Scientist: A lone tryptophan sits on a helix of our target, a YgiT-type zinc finger domain-containing protein from the Terrabacteria group.

The target sequence is: MKTCPLCGGELEEKIVTHPQEYKGKIIILENVPAELCRQCGEVLLRPDILERVQEVVWSEVAPKRTASVPVYDLAQL

The binder, a nanobody, starts as: QLQLVESGGGLVQAGGSMRLSCAASRNIEFLEMGWHRQAPGKQRELVAKILLRSTEYADSVKGRFTISRDNTKNTVYLQMNSLKVEDTAVYYCAAINAGSGKTYWGQGTQVTVSS

Colleague: The structures are computed, as is every verdict on whether binding rises, falls or holds; nothing is measured. Residues are numbered sequentially along each chain, rather than by an antibody scheme, and each step is compared with the best design so far.

Scientist: What does Y104H do in the binder's framework?

Colleague: It is predicted to be tolerated. Histidine rests against target L6 just as tyrosine does, so either ring seems adequate there. With nothing gained, Y104 stays.

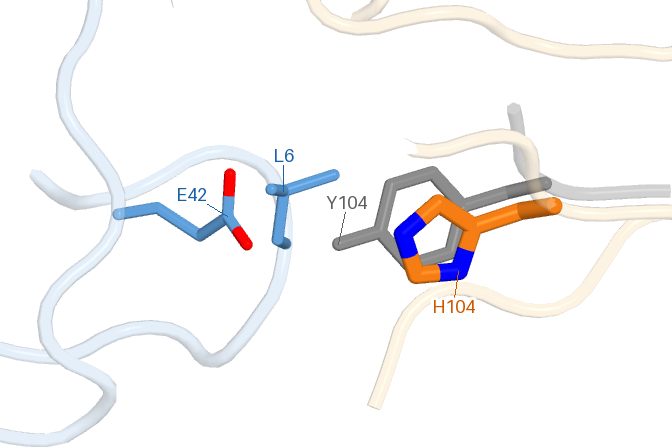
Y104H is shown with the old side chain in gray, the new one in orange, and target L6 and E42 in blue. These views use one predicted model apiece and draw its polar contacts as dashes; the text goes by what most predictions agree on, which may be fewer bonds.

Scientist: And L51E, in CDR2?

Colleague: Computed binding goes down. The leucine lies against target L50, whereas the glutamate variant has no reliably modelled position on the target. Putting a charge beside a hydrophobic side chain is a plausible cost, though there are no new contacts to confirm it. L51 stays.

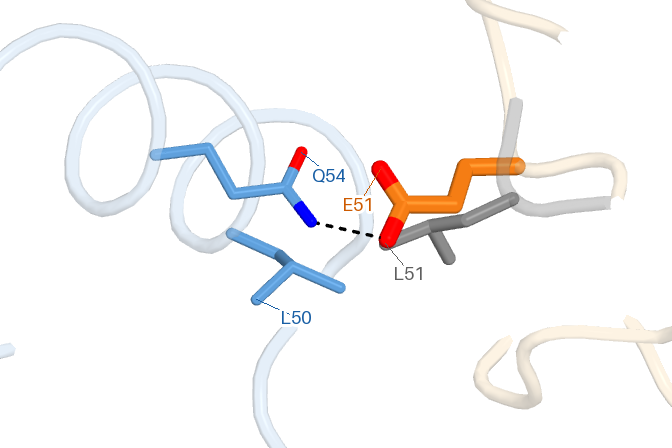
L51E is shown with target L50 and Q54.

Scientist: How does N97S fare in CDR3?

Colleague: It is computed to be unfavorable. The asparagine touches target L6 and hydrogen bonds to target E42 and the backbone of V43. The serine variant cannot be placed with confidence, but its shorter side chain may be unable to bridge those partners. N97 is kept.

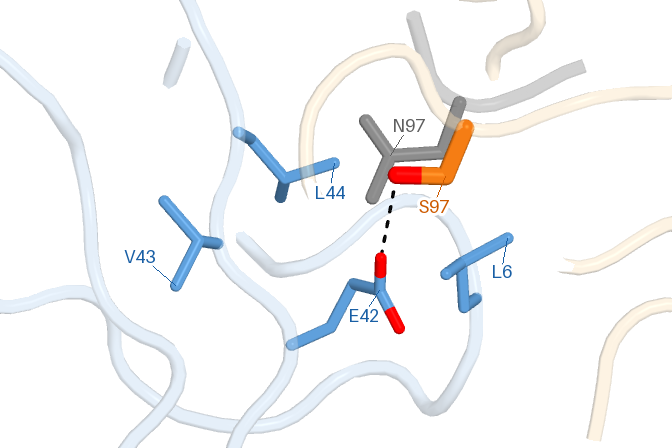
N97S is shown with target L6, E42, V43 and L44.

Scientist: What about E29D, in CDR1?

Colleague: Computed binding is essentially unchanged. Both acidic side chains only graze target P47, so shortening this one probably has little to disturb. The design keeps E29.

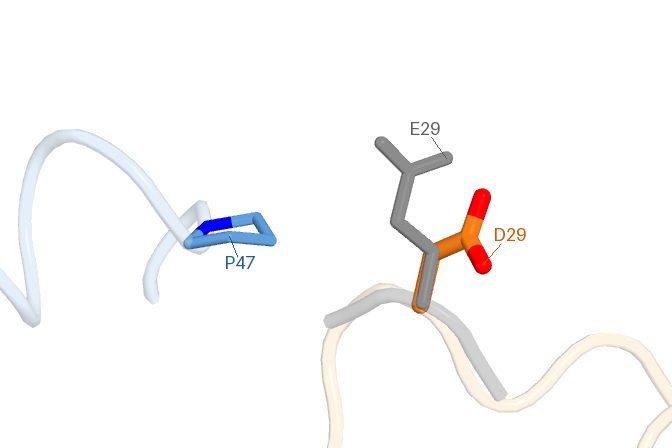
E29D is shown beside target P47.

Scientist: And next door, F30L?

Colleague: That is predicted to be advantageous. Phenylalanine lies against target M1 and P47, while leucine meets target L50 and the whole binder shifts. Binder E32 and K49 now reach the target's tryptophan, W58, with E32 forming a hydrogen bond to it. In exchange, binder L2 loses its backbone hydrogen bond and packing with target L6, and binder R26 leaves target P5. The smaller hydrophobic residue may let the nanobody settle toward the helix. F30L is carried forward.

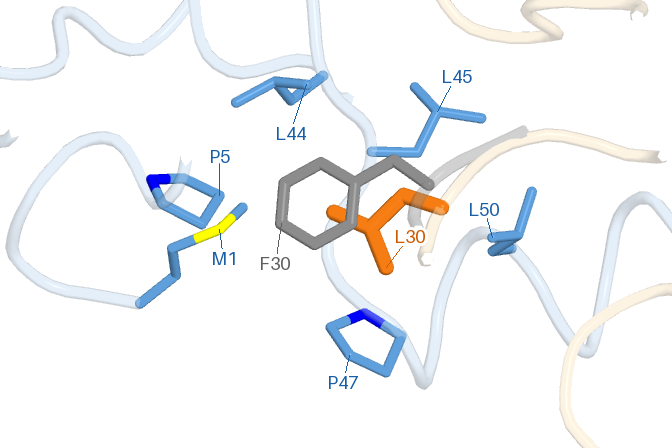
F30L is shown with target M1, P47 and L50, the old binder overlaid on the new pose.

Scientist: What happens with G99R, in CDR3?

Colleague: Computed binding goes down. Glycine's backbone hydrogen bonds to target H18. Arginine also bonds to H18 and lies against target H18, V43 and L45, but the binder moves. It regains contacts near the target's N-terminus while binder L30 loses target L50 and binder E32 loses target W58. Making room for arginine appears to undo much of the previous shift, and G99 stays.

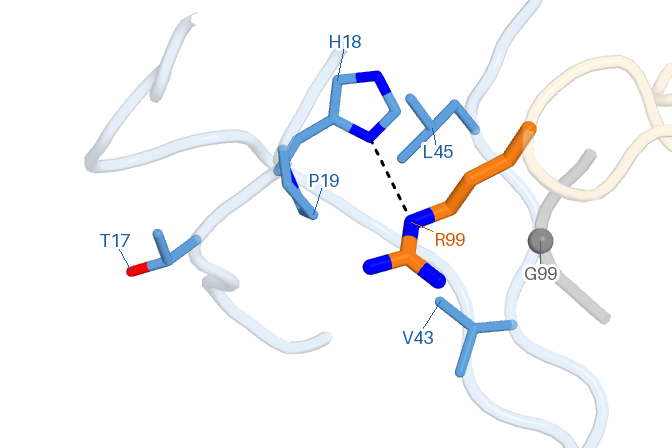
G99R is shown with target H18, V43 and L45, the old binder overlaid on the new pose.

Scientist: How about S54R, in CDR2?

Colleague: Computed binding goes up. Serine hydrogen bonds to target Q54 and touches target W58. Arginine lies along both and forms a salt bridge with target E55, while the backbone of binder L51 picks up a hydrogen bond to Q54. A long side chain with a positive tip seems well suited to a helix offering a ring beside an acid. S54R joins the best design so far.

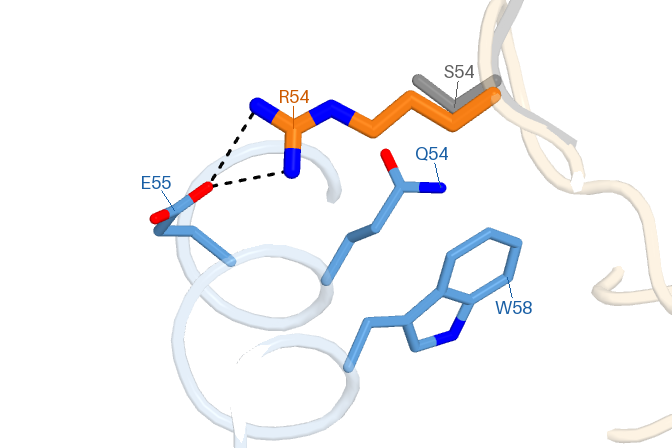
S54R is shown with target Q54, E55 and W58.

Scientist: What does A98L do in CDR3?

Colleague: It is predicted to be tolerated. Alanine's backbone hydrogen bonds to target H18. Leucine's bonds to target Q20 instead, and its side chain reaches target Y22, L50, V53, Q54 and V57. Binder E32 also gains contacts with target Y22 and K23, but binder R54 loses its packing against target Q54, and binder I96 against target Q20. Gains and losses may cancel, although the contacts alone do not explain the tie. A98 stays.

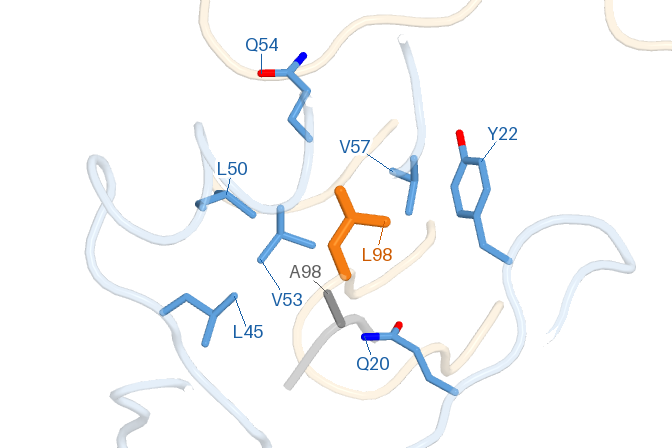
A98L is shown among target Q20, Y22, L50, V53, Q54 and V57.

Scientist: And E32V, in CDR1?

Colleague: That is predicted to be severely damaging. Glutamate touches target W58 and hydrogen bonds to it, whereas valine merely brushes target L50. The binder shifts toward target P5 and L6, separating binder L30 from target L50 and binder K49 from W58, and breaking the salt bridge from binder R26 to target E42. E32 probably helps anchor the binder's orientation, and it is retained.

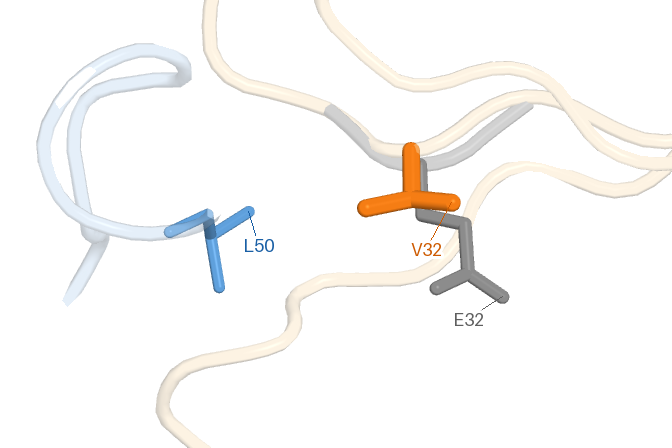
E32V is shown with target L50, the old binder overlaid on the new pose.

Scientist: This step pairs K49Y in CDR2 with A98T in CDR3. What follows?

Colleague: Computed binding goes down sharply. Lysine hydrogen bonds to target Y22 and touches target W58; tyrosine contacts both rings without that bond. Threonine keeps alanine's backbone bond to target H18 and adds packing against target L45 and V53. Binder E56 gains a salt bridge with target K23, but binder E32 loses its hydrogen bond to W58. The missing bonds to the two rings may be the cost, though neither replacement can be blamed alone. Both are dropped.

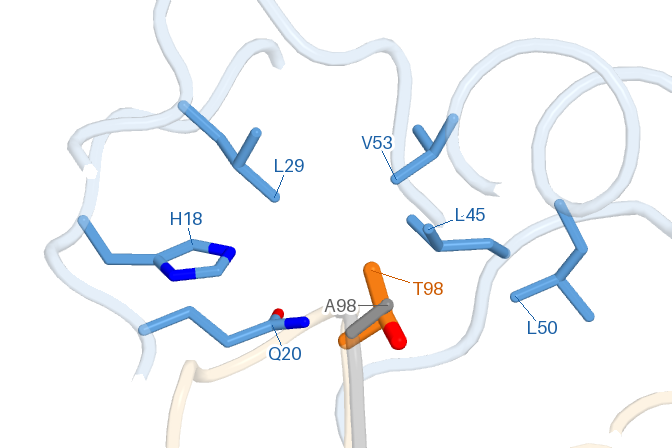
A98T is shown with target H18, L45 and V53.

Scientist: What about A98F together with S100N, both in CDR3?

Colleague: The pair is computed to be favorable. Phenylalanine preserves the backbone bond to target H18 and spans the space between target Q20 and Y22 on the strand and L50, V53 and V57 on the helix. Asparagine rests against target V43, where serine only skims V43 and H18. Binder E32 gains a hydrogen bond and packing with Y22, and binder I96 trades Q20 for Y22. Filling that largely hydrophobic hollow is a plausible benefit, but this step cannot divide the credit. Both replacements are carried forward.

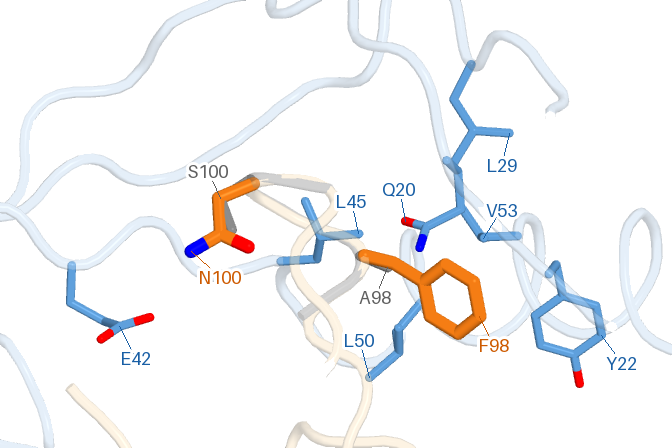
A98F and S100N are shown with target Q20, Y22, E42, L50 and V53.

Scientist: How does G101M fare in the same loop?

Colleague: It is computed to be strongly unfavorable. Glycine's backbone hydrogen bonds to target Q20. Methionine touches target H18 and P19, but that bond disappears, as does the one from binder G99 to H18. A side chain here probably keeps the loop from lying closely along the target's strand. G101 stays.

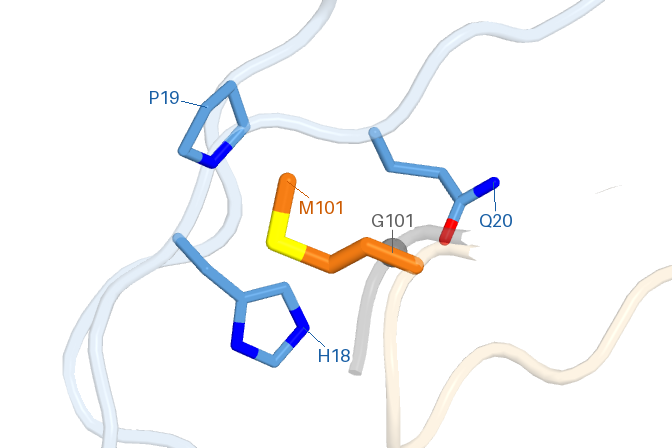
G101M is shown with target H18, P19 and Q20.

Scientist: And its neighbor, N100F?

Colleague: Computed binding goes down a long way. Asparagine contacts target V43, while phenylalanine lies against target E42, and binder N97 loses its hydrogen bond to the V43 backbone. The bulky, nonpolar ring seems to disrupt a polar arrangement that smaller residues leave intact. N100 is kept.

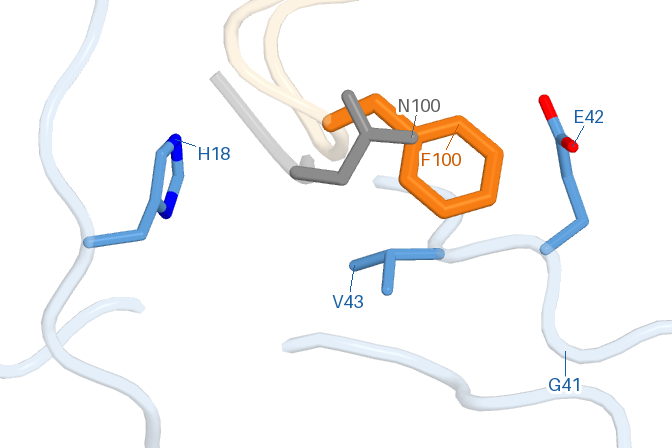
N100F is shown with target H18, G41, E42 and V43.

Scientist: Back in CDR1, what does E32S do?

Colleague: It is predicted to be highly damaging. Glutamate now touches and hydrogen bonds to both target Y22 and W58. Serine does the same with target Q54 and W58 but misses Y22. Binder F98 also loses Y22, and binder R54 loses W58. Taken with the valine result, this suggests that glutamate's reach and charged tip organize the region around the rings. E32 remains.

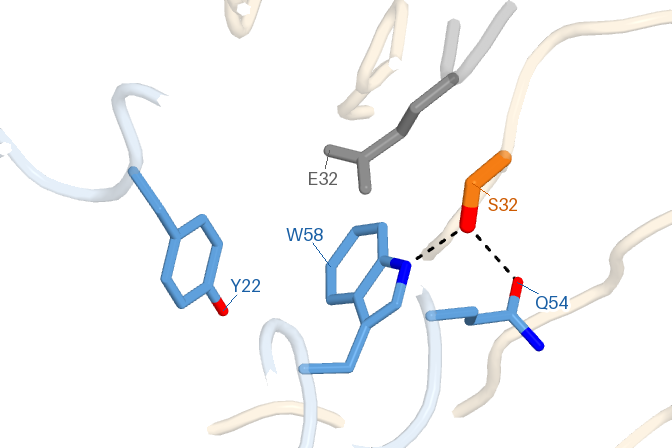
E32S is shown with target Y22, Q54 and W58.

Scientist: What about T55I, in CDR2?

Colleague: Computed binding holds about level. Either residue makes only glancing contact with target W58, so exchanging a hydroxyl for more hydrocarbon seems to matter little. T55 stays.

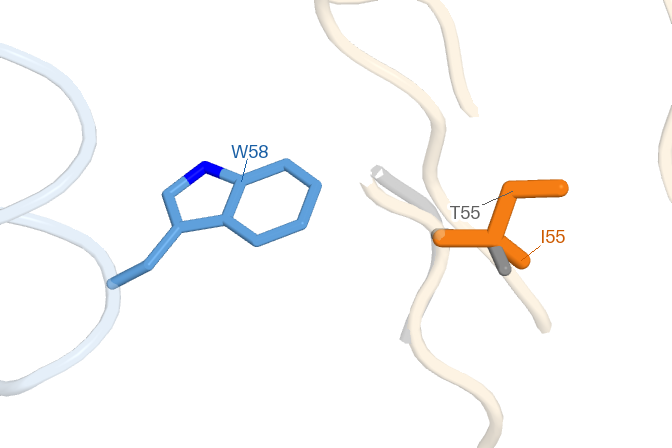
T55I is shown beside target W58.

Scientist: And L51N, also in CDR2?

Colleague: That is computed to be very unfavorable. Leucine lies across target L50, Q54 and W58, with its backbone bonded to Q54. Asparagine keeps only the W58 contact. Binder L30 gains target P47, but binder F98 loses target L50. Although similar in size, the polar amide is apparently a poor substitute for leucine's hydrophobic surface. L51 is kept.

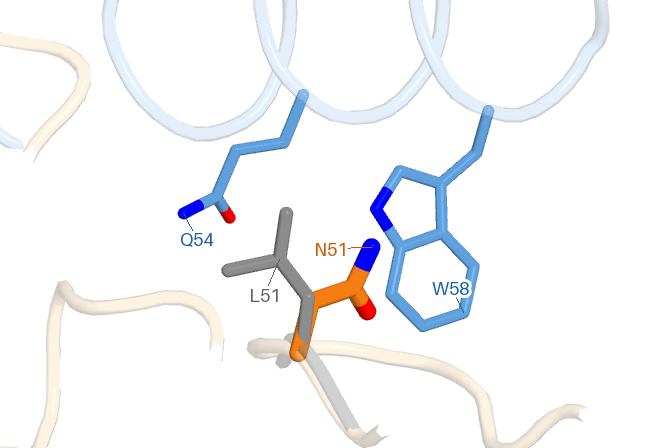
L51N is shown with target Q54 and W58, the old binder overlaid on the new pose.

Scientist: What happens with L51Y?

Colleague: Computed binding goes down steeply. No trustworthy arrangement of the complex emerges, so there is nothing to compare with leucine's contacts along the target's helix. Tyrosine may simply be too large. Alongside glutamate and asparagine, it points to a position that prefers a moderately sized, nonpolar side chain, and leucine stays.

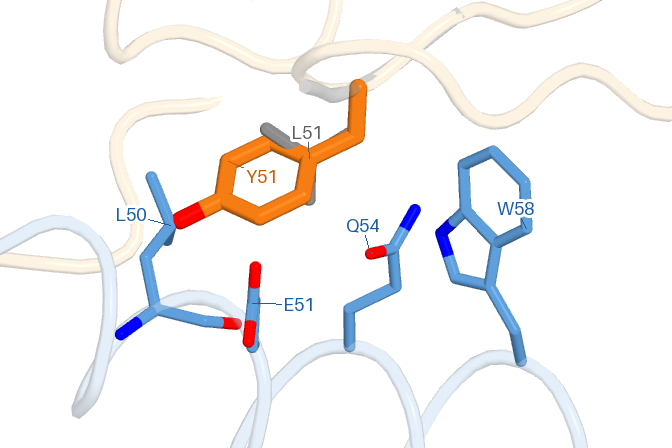
L51Y is shown with target L50, E51, Q54 and W58, the variant overlaid on the earlier design's pose.

Scientist: How does F98L fare in CDR3?

Colleague: It is predicted to be severely damaging. Leucine keeps target L50 and V53 but loses target Q20, Y22 and V57, along with the backbone bond to target H18. Since binder N100 is unchanged, this isolates a preference for phenylalanine over leucine, probably because the ring spans strand and helix better. That fits leucine's earlier failure to improve on alanine, although it reaches more of the hollow in that design. F98 stays.

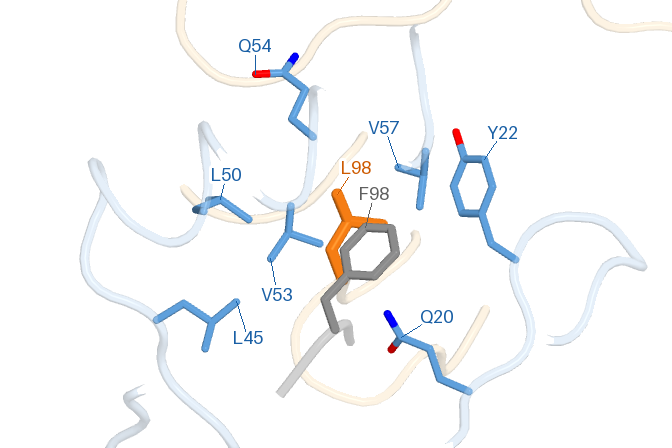
F98L is shown among target Q20, Y22, L50, V53 and V57.

Scientist: And G99R, on the best design so far?

Colleague: Here it is computed to be strongly unfavorable. Glycine's backbone bond to target H18 gives way to a salt bridge with target E42 and packing against target L44. Meanwhile, binder R26 loses its own salt bridge to E42 and its contact with target L6, and binder N97 loses its hydrogen bond to E42. Arginine seems to win contacts by displacing others, as it does in the earlier design. G99 is retained.

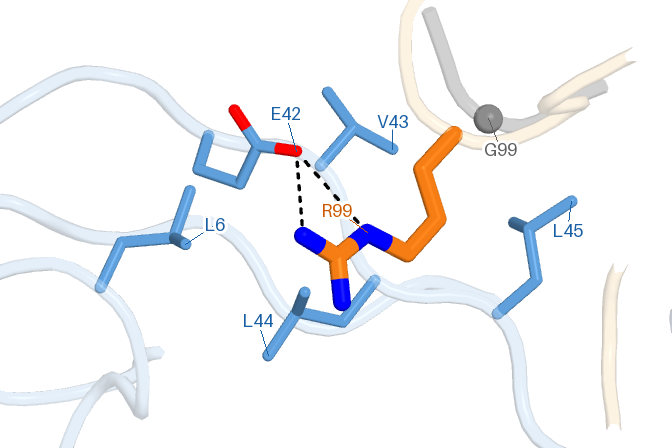
G99R is shown with target L6, E42 and L44, the old binder overlaid on the new pose.

Scientist: Which design comes out best overall?

Colleague: The one carrying F30L, S54R, A98F and S100N. Its predicted binding is far better than that of the start, and its interface is modelled with confidence.

Its sequence is: QLQLVESGGGLVQAGGSMRLSCAASRNIELLEMGWHRQAPGKQRELVAKILLRRTEYADSVKGRFTISRDNTKNTVYLQMNSLKVEDTAVYYCAAINFGNGKTYWGQGTQVTVSS

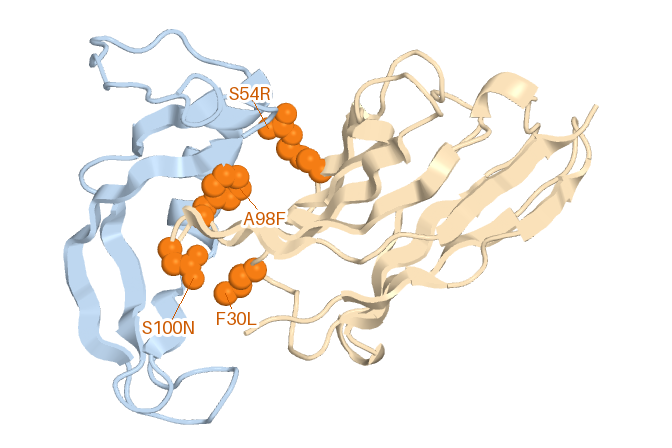
The whole final complex is shown with the target in pale blue, the binder in pale orange, and side chains that differ from the start as orange spheres.

Scientist: So what does this target want from a binder?

Colleague: The predictions favor well-fitted hydrophobic side chains against the target's helix: leucines at binder positions 30 and 51, and phenylalanine at 98, reaching across to the strand. Around them they favor long, charged side chains, with binder E32 and K49 meeting target Y22 and W58, and binder R53 and R54 pairing with target E51 and E55. In CDR3, they favor glycines at 99 and 101 for backbone hydrogen bonds to target H18 and Q20, a small polar residue at 100, and asparagine at 97, which shares target E42 with binder R26.

Binder positions 29, 55 and 104 tolerate the replacements tried. The predictions argue against shortening binder E32, putting a polar or bulky residue at 51, trading the ring at 98 for leucine, or crowding positions 99 to 101 with large side chains, whose new contacts come at the expense of existing hydrogen bonds.